Design review of a nanobody against CheD

The starting design is a 122-residue nanobody, modelled with its CDR3 along a helical face of its target, the probable chemoreceptor glutamine deamidase CheD from Pseudomonadota. All structures here are predictions, and every change in binding is computed from them rather than measured.

Target sequence: MFERRIPGSLERPIERVTVMQGQALVSSEAHIEFSTVLGSCVASCLYDPEARVGGMNHFLLAEPPSGLSATTAVDEHYGVYLMELLVNQMLGMGARKARLRAHLYGGANVNRNMMRIGTANAEFAQGFLQREGIVVMREDLGGTNARRVDFRPASGQIRCRTVEDRLAPPVNPTTRPERASGDVELF

Starting nanobody: QVQLVESGGGSVQAGGSLRLSCAASGSISSFNIMGWYRQAPGKQRELVAAITKAGNIVYADFVKGRFTISRDNAKNTVYLQMNSLKPEDTAVYYCKASKVRYNGSLSANTYWGQGTQVTVSS

Folding the sequences together gives this model.
């Protein structure tokens, strides 16, 4: 089957795709821009400059203890799953592991009750990438401010900006009503 | 306690060369990744080059074959040979070394040098 080339890809408007918590998205399309806003969550942006394939995930692994849960503060198995999912999707699009370059963002400690959450997420991501021999090109982790990350997967271009206090997600250990299970972070 | 000590920075004319060295002092340990980062005034710190324990090398795009990273595992030392230097290479250069830390959960220990100034005049 003859693959139809999309004429004028440089003329197409940028399609911004939000990467939600728990997602890993990968693309080689020049018009795609991945975007996410991070409180204590971490985003990994991976790029293979030779294959021109990029991917982004968005995750939270450290959770406050709840009721009768035996769950630890860091769900290492889930974290490995999410990171491997991103890497494997990159490989499925023609990337090679030895060429992957990483960027890490987020892991803010946006209030005192969540300080360990942001730090724990960031430390896991760093540990995973170190173990796998994936070089981190740039990182912006920790601190107290939320971040917005825009990533163009076909070119590897990344922009990270501090979100103003008015635009930052609300921080909620004090908020009632209760949220559904798995919605413990508000960016 | 691990400390990273950089040397070899300084001033040079455009087109010149410098060789940076970074040695770990204190307890010597196996690092998974060692590398060089740089920061110019008003800019974020960015990778220049990194080398893994297995010998895999990554260069930033702006390097374009001008720099060569190497590693002496016996001395726990990483080197950056910088040739064909340009004024835009002017920055503080930082050594980074990191290793997996496993204390109940997966994480990393990351160590930074104090930085060494590289100045390239036109």
């Amino acid at each position: 089957m003859f693959e139809r080339r999309i004429p004028g890809s440089l003329e197409r408007p940028i399609e911004r795709v939000t990467v939600m918590q728990g997602q890993a998205l990968v693309s080689s399309e020049a018009h795609i821009e991945f975007s996410t806003v991070l409180g204590s969550c971490v985003a990994s942006c991976l790029y293979d400059p030779e294959a021109r394939v990029g991917g982004m995930n968005h995750f939270l692994l450290a959770e406050p203890p709840s009721g009768l849960s035996a769950t630890t503060a860091v769900d290492e198995h889930y974290g490995v799953y999410l990171m491997e999912l991103l890497v494997n999707q990159m490989l499925g699009m023609g990337a090679r592991k030895a060429r992957l370059r990483a960027h890490l963002y987020g892991g803010a400690n946006v209030n005192r009750n969540m300080m360990r959450i942001g730090t724990a997420n960031a430390e896991f991501a760093q540990g995973f990438l170190q173990r796998e021999g994936i070089v981190v090109m740039r990182e912006d982790l920790g601190g107290t401010n939320a971040r917005r990350v825009d990533f163009r997967p076909a070119s590897g271009q990344i922009r990270c900006r501090t979100v103003e206090d008015r635009l930052a997600p609300p921080v909620n250990p004090t908020t009632r009503p209760e949220r559904a299970s798995g919605d413990v972070e508000l960016f | 306690q691990v400390q990273l000590v950089e040397s070899g920075g300084g001033s040079v004319q455009a087109g010149g060369s410098l060789r940076l060295s970074c040695a770990a002092s204190g307890s010597i340990s196996s690092f998974n990744i060692m590398g060089w980062y740089r920061q110019a005034p008003g800019k974020q710190r960015e990778l220049v080059a990194a080398i893994t324990k297995a010998g895999n090398i990554v260069y930033a795009d702006f390097v374009k074959g001008r720099f060569t990273i190497s590693r002496d595992n016996a001395k726990n030392t990483v080197y950056l040979q910088m040739n064909s230097l340009k004024p835009e290479d002017t920055a503080v250069y930082y050594c980074k070394a990191s290793k997996v830390r496993y204390n109940g959960s997966l994480s990393a220990n990351t160590y930074w040098g104090q930085g060494t100034q590289v100045t390239v005049s036109s």

Numbering is sequential along each chain, not by an antibody scheme. In the binder's CDR3, L106 rests on target E76, F124 and R131, and R101 pairs with target E123. Binder I33, L47, A50 and V58 gather around V135 in a target loop. The binder's framework adds backbone hydrogen bonds to target V136 and M137, and salt bridges from E46 and D61 to target R138 and R101 respectively.

The first mutant changes T to N at position 110 in CDR3, where the threonine has no steady target contact. The resulting complex is likely far looser than with the starting design. N110 only grazes target Q126 and Q130. Binder Q44 gains a hydrogen bond to target D140, while binder R101 loses its salt bridge to target E123, which may account for part of the drop.

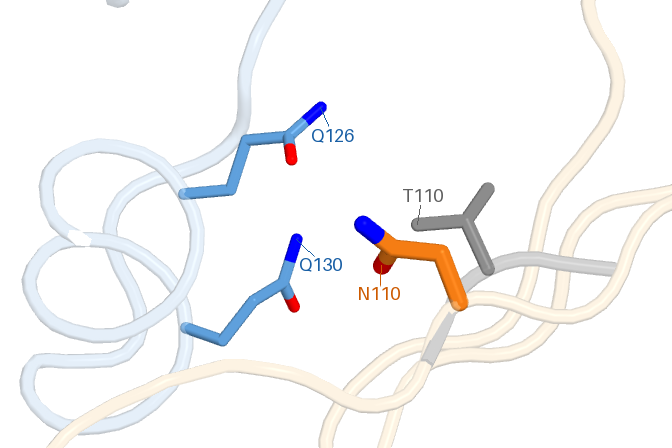
T to N at position 110 near target Q126 and Q130, with the old side chain in gray, the new one in orange and the target's residues in blue. The close-ups each come from a single predicted structure, whose polar contacts are dashed; a bond that most other predictions lack is treated as absent in the text.

The next mutation is V to N at position 58 in CDR2, where the valine lies against target R101 and V135. Introduced into this binder, it is predicted to impair binding severely, and no reliable placement on the target emerges. A polar amide is probably a poor partner for the nonpolar V135.

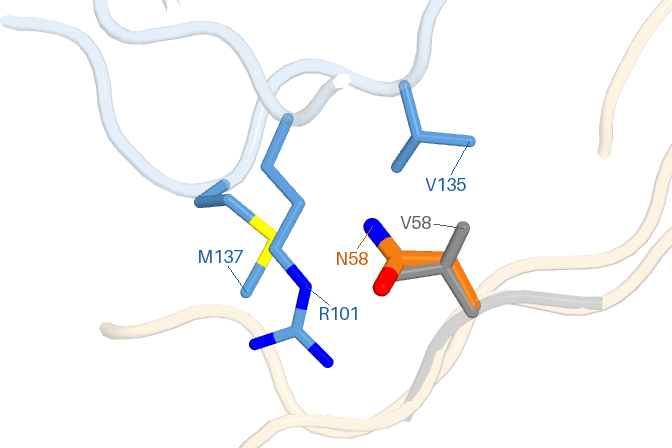
V to N at position 58, overlaid on the starting pose, with target R101, V135 and M137.

Another mutant combines A to E at position 50, V to I at position 58 and L to G at position 106. Both A50 and V58 touch target V135, and L106 sits on target E76, F124 and R131. Predicted binding worsens sharply, and the pose becomes uncertain. A charge beside V135 and the loss of the leucine side chain are both plausible causes, but the effects cannot be separated.

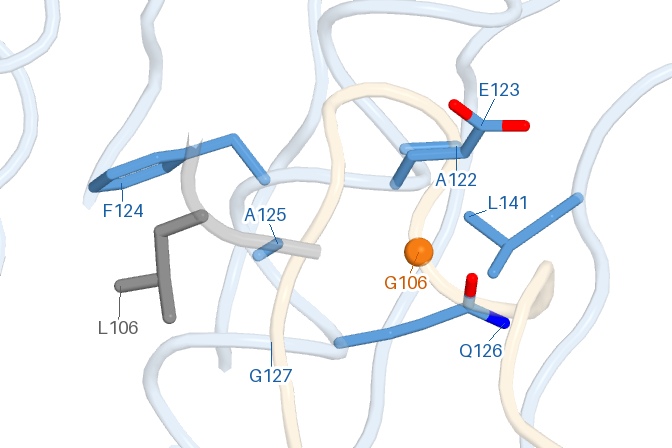
L to G at position 106, overlaid on the starting pose, with target residues including E123, F124 and G127.

L to S at position 106 replaces that leucine alone. Besides its side-chain packing, L106 hydrogen bonds through its backbone to target E76. What this mutation does, in the model, is greatly reduce binding, leaving no dependable pose. Serine could offer the same backbone bond, so the missing hydrophobic bulk against F124 is the likelier problem.

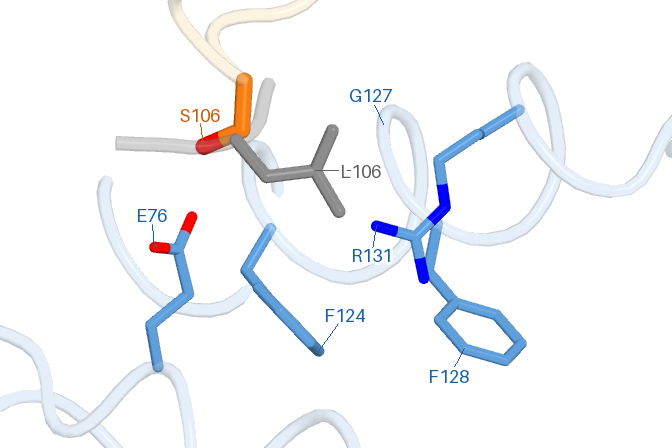
L to S at position 106, overlaid on the starting pose, with target E76, F124, F128 and R131.

L to I at position 106 puts an isomer in the leucine's place against target E76, F124 and R131. This mutation is predicted to benefit binding, and the mutant becomes the current lead. I106 keeps the leucine's contacts and also reaches target F128, suggesting that its shape better fits this aromatic patch. Elsewhere, binder E46 packs against target R138, and binder T110 gains a hydrogen bond to target Q126 as binder A108 stops packing there.

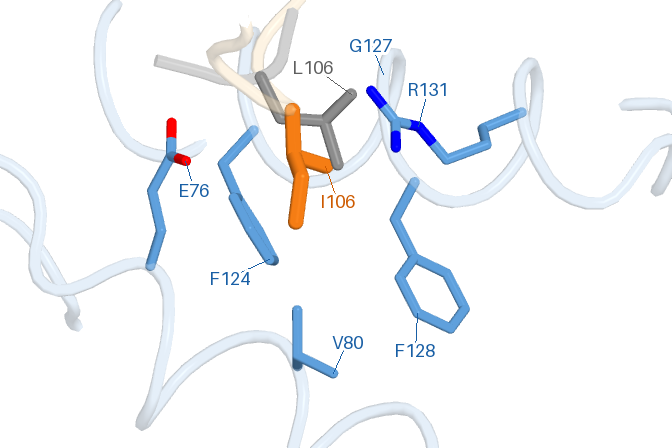
L to I at position 106 among target E76, V80, F124, G127, F128 and R131.

With I106 carried forward, the next mutant changes V to I at position 58, K to R at position 96 and R to N at position 101. In the current lead, V58 touches target V135, while binder K96 and R101 form salt bridges with target E139 and E123 respectively. The variant is expected to lose much of its affinity and cannot be placed reliably. Asparagine cannot keep the charge pairing with E123, and the two larger side chains may fit poorly, but none is tested alone.

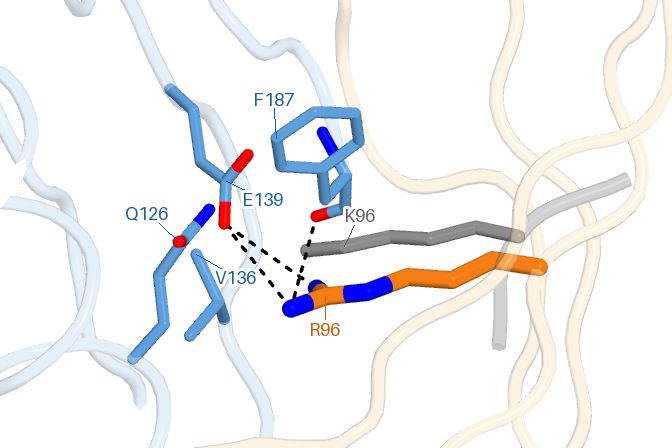
K to R at position 96, with target Q126, V136, E139 and F187.

T to N at position 110 is now applied to the current lead, where the threonine hydrogen bonds to target Q126. The complex is likely much looser than the lead's, and its geometry is unresolved. Losing that bond may contribute, but cannot be the whole explanation, since the mutation also hurts the starting design, which lacks it.

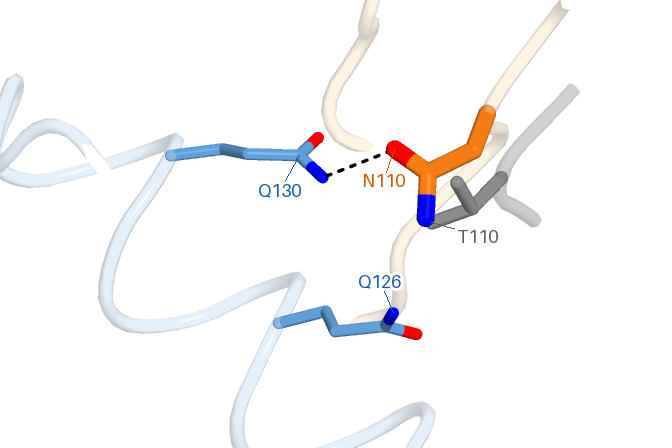
T to N at position 110 in the I106 design, with target Q126 and Q130.

S to G at position 98 removes a CDR3 side chain. This serine packs against target Q130 and hydrogen bonds to it through the backbone. In this binder, the mutation strongly impairs predicted binding, and no convincing pose is found. Glycine may leave the loop too flexible with these particular neighbours, though the contacts cannot confirm it.

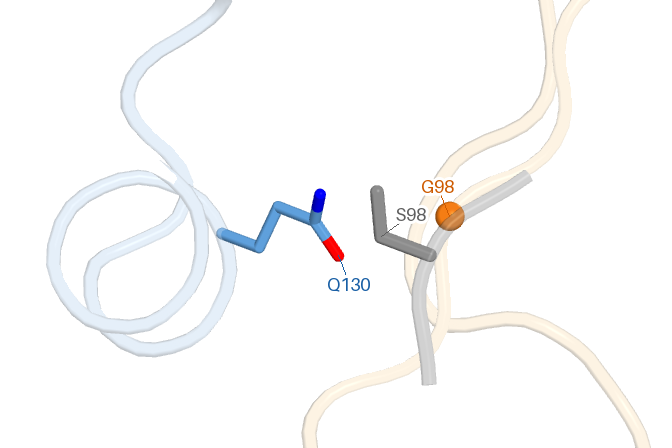
S to G at position 98 beside target Q130.

The following mutant changes K to S at position 96, S to H at position 107 and A to R at position 108. K96 pairs with target E139, S107 lies against target E123, and A108 shares a backbone hydrogen bond with E123. Modelled binding worsens greatly, with no trustworthy pose. The lost charge pair could matter, as could crowding from larger side chains against the target helix.

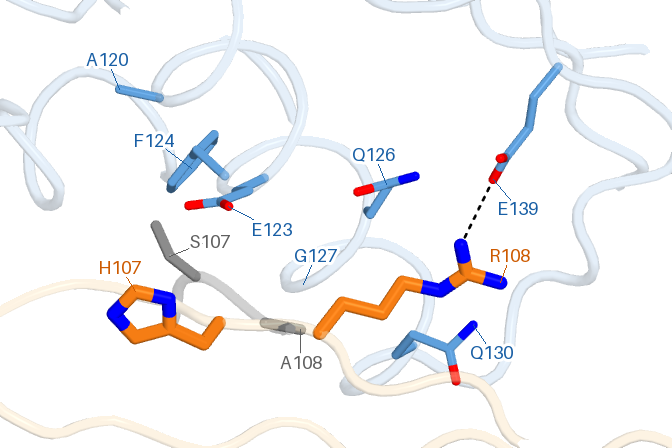
S to H at position 107 and A to R at position 108, with target residues including E123, F124, Q126 and Q130.

V to A at position 58 shortens the CDR2 side chain resting on target V135. Its predicted effect is a large reduction in binding, and the model settles on no firm placement. Both alanine and asparagine fare poorly here, so the site seems to need nonpolar character and enough bulk to cover V135.

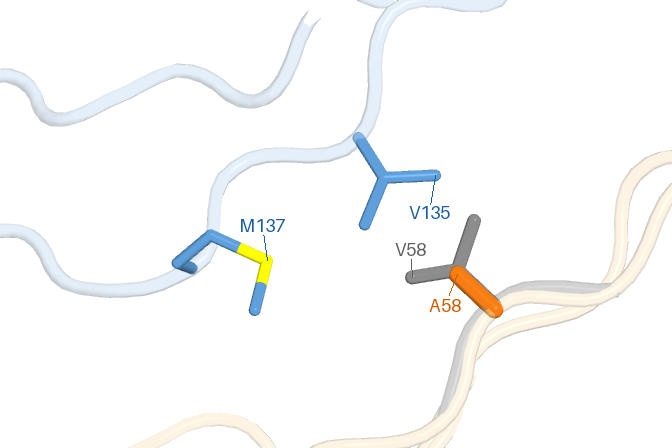
V to A at position 58, overlaid on the lead's pose, with target V135 and M137.

A further CDR3 mutant combines V to G at position 100, G to Y at position 104 and I to T at position 106. V100 brushes target Q130 and R131, G104 brushes R131, and I106 fills the patch by target F124 and F128. The combination is predicted to be highly detrimental, and its pose is uncertain. A smaller, more polar residue at 106 is a reasonable suspect given the serine result, although the other mutations could also distort the loop.

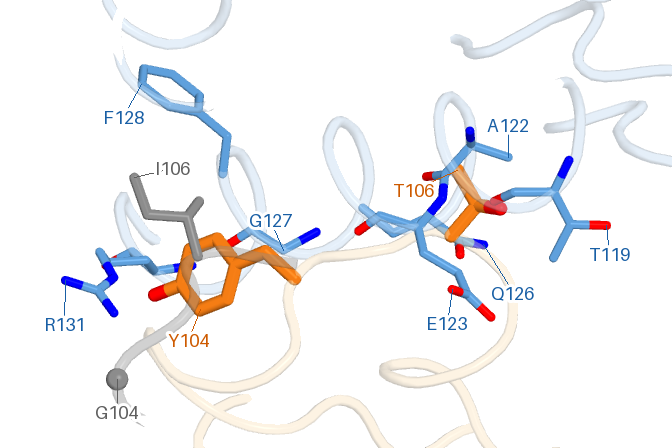
G to Y at position 104 and I to T at position 106, overlaid on the lead's pose, with target residues including E123, G127, F128 and R131.

S to G at position 105 removes a CDR3 hydroxyl that hydrogen bonds to target E76. This variant is expected to lose affinity, clearly but not drastically. G105 makes only glancing contact with E76, and binder T110 loses its bond to target Q126. Binder V100, I106 and A108 gain packing on target Q130, G127 and Q126 respectively, which apparently does not make up for the lost hydrogen bonds.

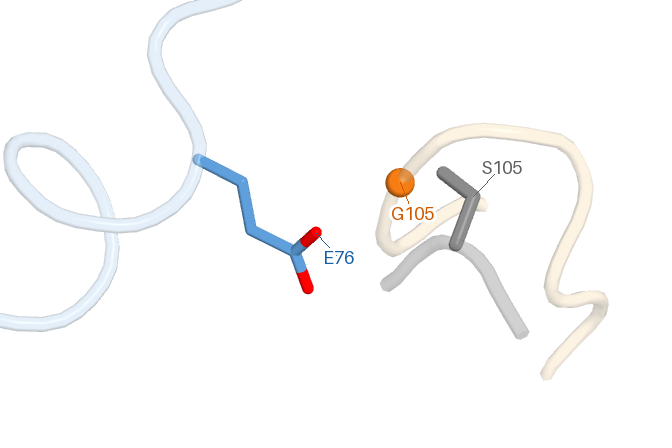
S to G at position 105 beside target E76.

G to R at position 104 adds a long, positive side chain where the glycine only skims target R131. The complex is likely far looser than with the current lead, and no reliable pose emerges. Repulsion from R131 is possible, but the loop may simply need glycine's backbone freedom, which would also fit the result with tyrosine here.

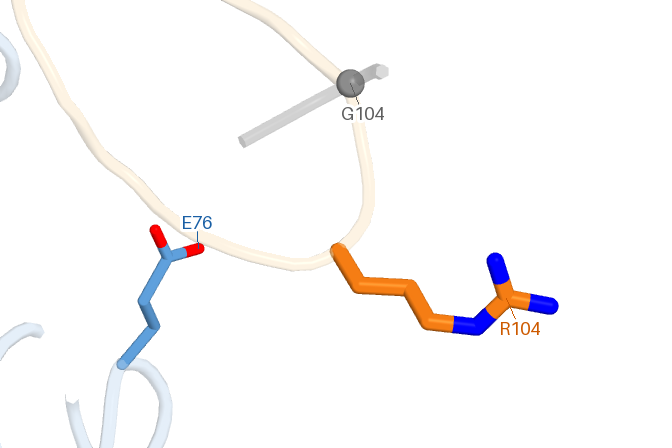
G to R at position 104, overlaid on the lead's pose, with target E76.

I to E at position 106 replaces the side chain lying against target E76, F124, F128 and R131. It is predicted to impair binding severely, leaving the placement in doubt. Although glutamate might pair with R131, it would bring a charge against the phenylalanines and close to the acidic E76, which probably costs more.

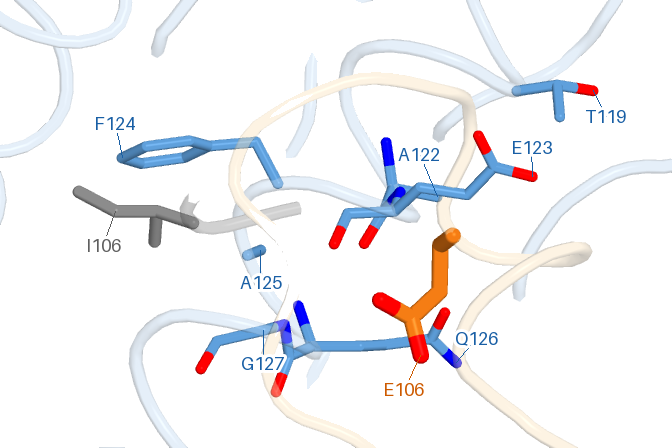
I to E at position 106, overlaid on the lead's pose, with target residues including E123, F124 and G127.

Another mutant changes I to L at position 33, S to D at position 98 and S to D at position 105. I33, in CDR1, rests on target Q130, G133 and V135, while S98 and S105 hydrogen bond to target Q130 and E76 respectively. Computed binding worsens steeply, without a credible pose. Aspartate at 105 would be expected to repel E76, though its share of the loss is unknown.

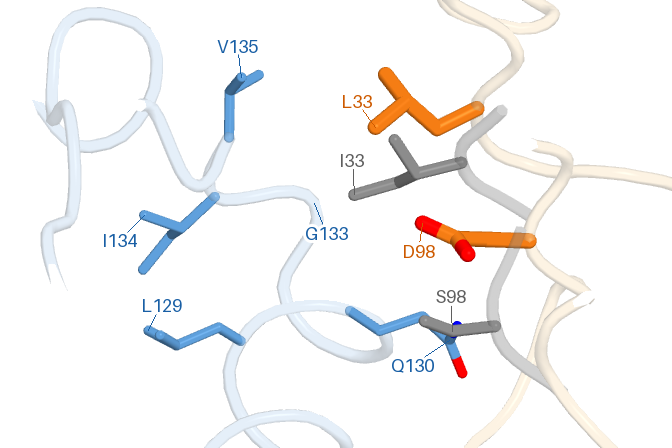
I to L at position 33 and S to D at position 98, with target residues including Q130, G133 and V135.

The next mutant combines M to V at position 34, S to G at position 98 and T to N at position 110. M34, in CDR1, has no steady target contact, while S98 and T110 hydrogen bond to target Q130 and Q126 respectively. Together the mutations boost predicted binding, and this mutant becomes the current lead. V34 also stays off the target, G98 grazes Q130, and N110 grazes Q126 and Q130. Binder Q44, N56 and Y59 gain hydrogen bonds to target D140, A98 and R101 respectively. Binder N32 loses its bond to the backbone of target Q130, and binder K96 its salt bridge to target E139.

The contacts do not readily explain this gain, since G98 and N110 each do poorly alone. Position 34 usually points into the nanobody core, so valine may reposition the loops, but it is never tested alone and the credit belongs to the combination.

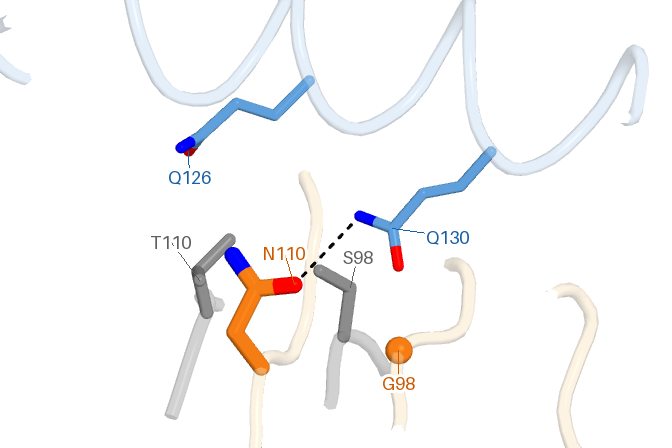
S to G at position 98 and T to N at position 110, with target Q126 and Q130.

This mutant, carrying V34, G98, I106 and N110, is the best design overall. Its interface is modelled with confidence, and it is predicted to bind far better than the starting design.

Final nanobody: QVQLVESGGGSVQAGGSLRLSCAASGSISSFNIVGWYRQAPGKQRELVAAITKAGNIVYADFVKGRFTISRDNAKNTVYLQMNSLKPEDTAVYYCKAGKVRYNGSISANNYWGQGTQVTVSS

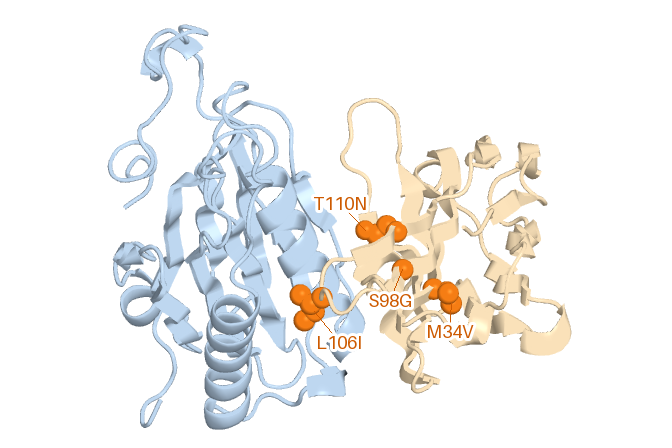
The whole final complex, with the target in pale blue, the binder in pale orange and the side chains that differ from the start as orange spheres.

Against this target, the predictions favor hydrophobic contact in two places. The patch by target F124 and F128 wants a substantial aliphatic side chain at binder position 106, with isoleucine ahead of leucine and small polar or acidic residues best avoided. Target V135 and M137 want a nonpolar cover, with valine at binder position 58 preferred to alanine or asparagine, alongside binder I33, L47 and A50.

Around these, the predictions favor a serine hydroxyl at binder position 105 for target E76, and glycine rather than a bulky residue at 104. The best design also retains the salt bridges from binder R101 to target E123 and binder D61 to target R101, and the backbone bonds to target V136 and M137, though none is tested in isolation. The bridge from binder K96 to target E139 appears dispensable in that design. Binder G98 and N110 are favored only as a set with V34, and neither should be introduced alone.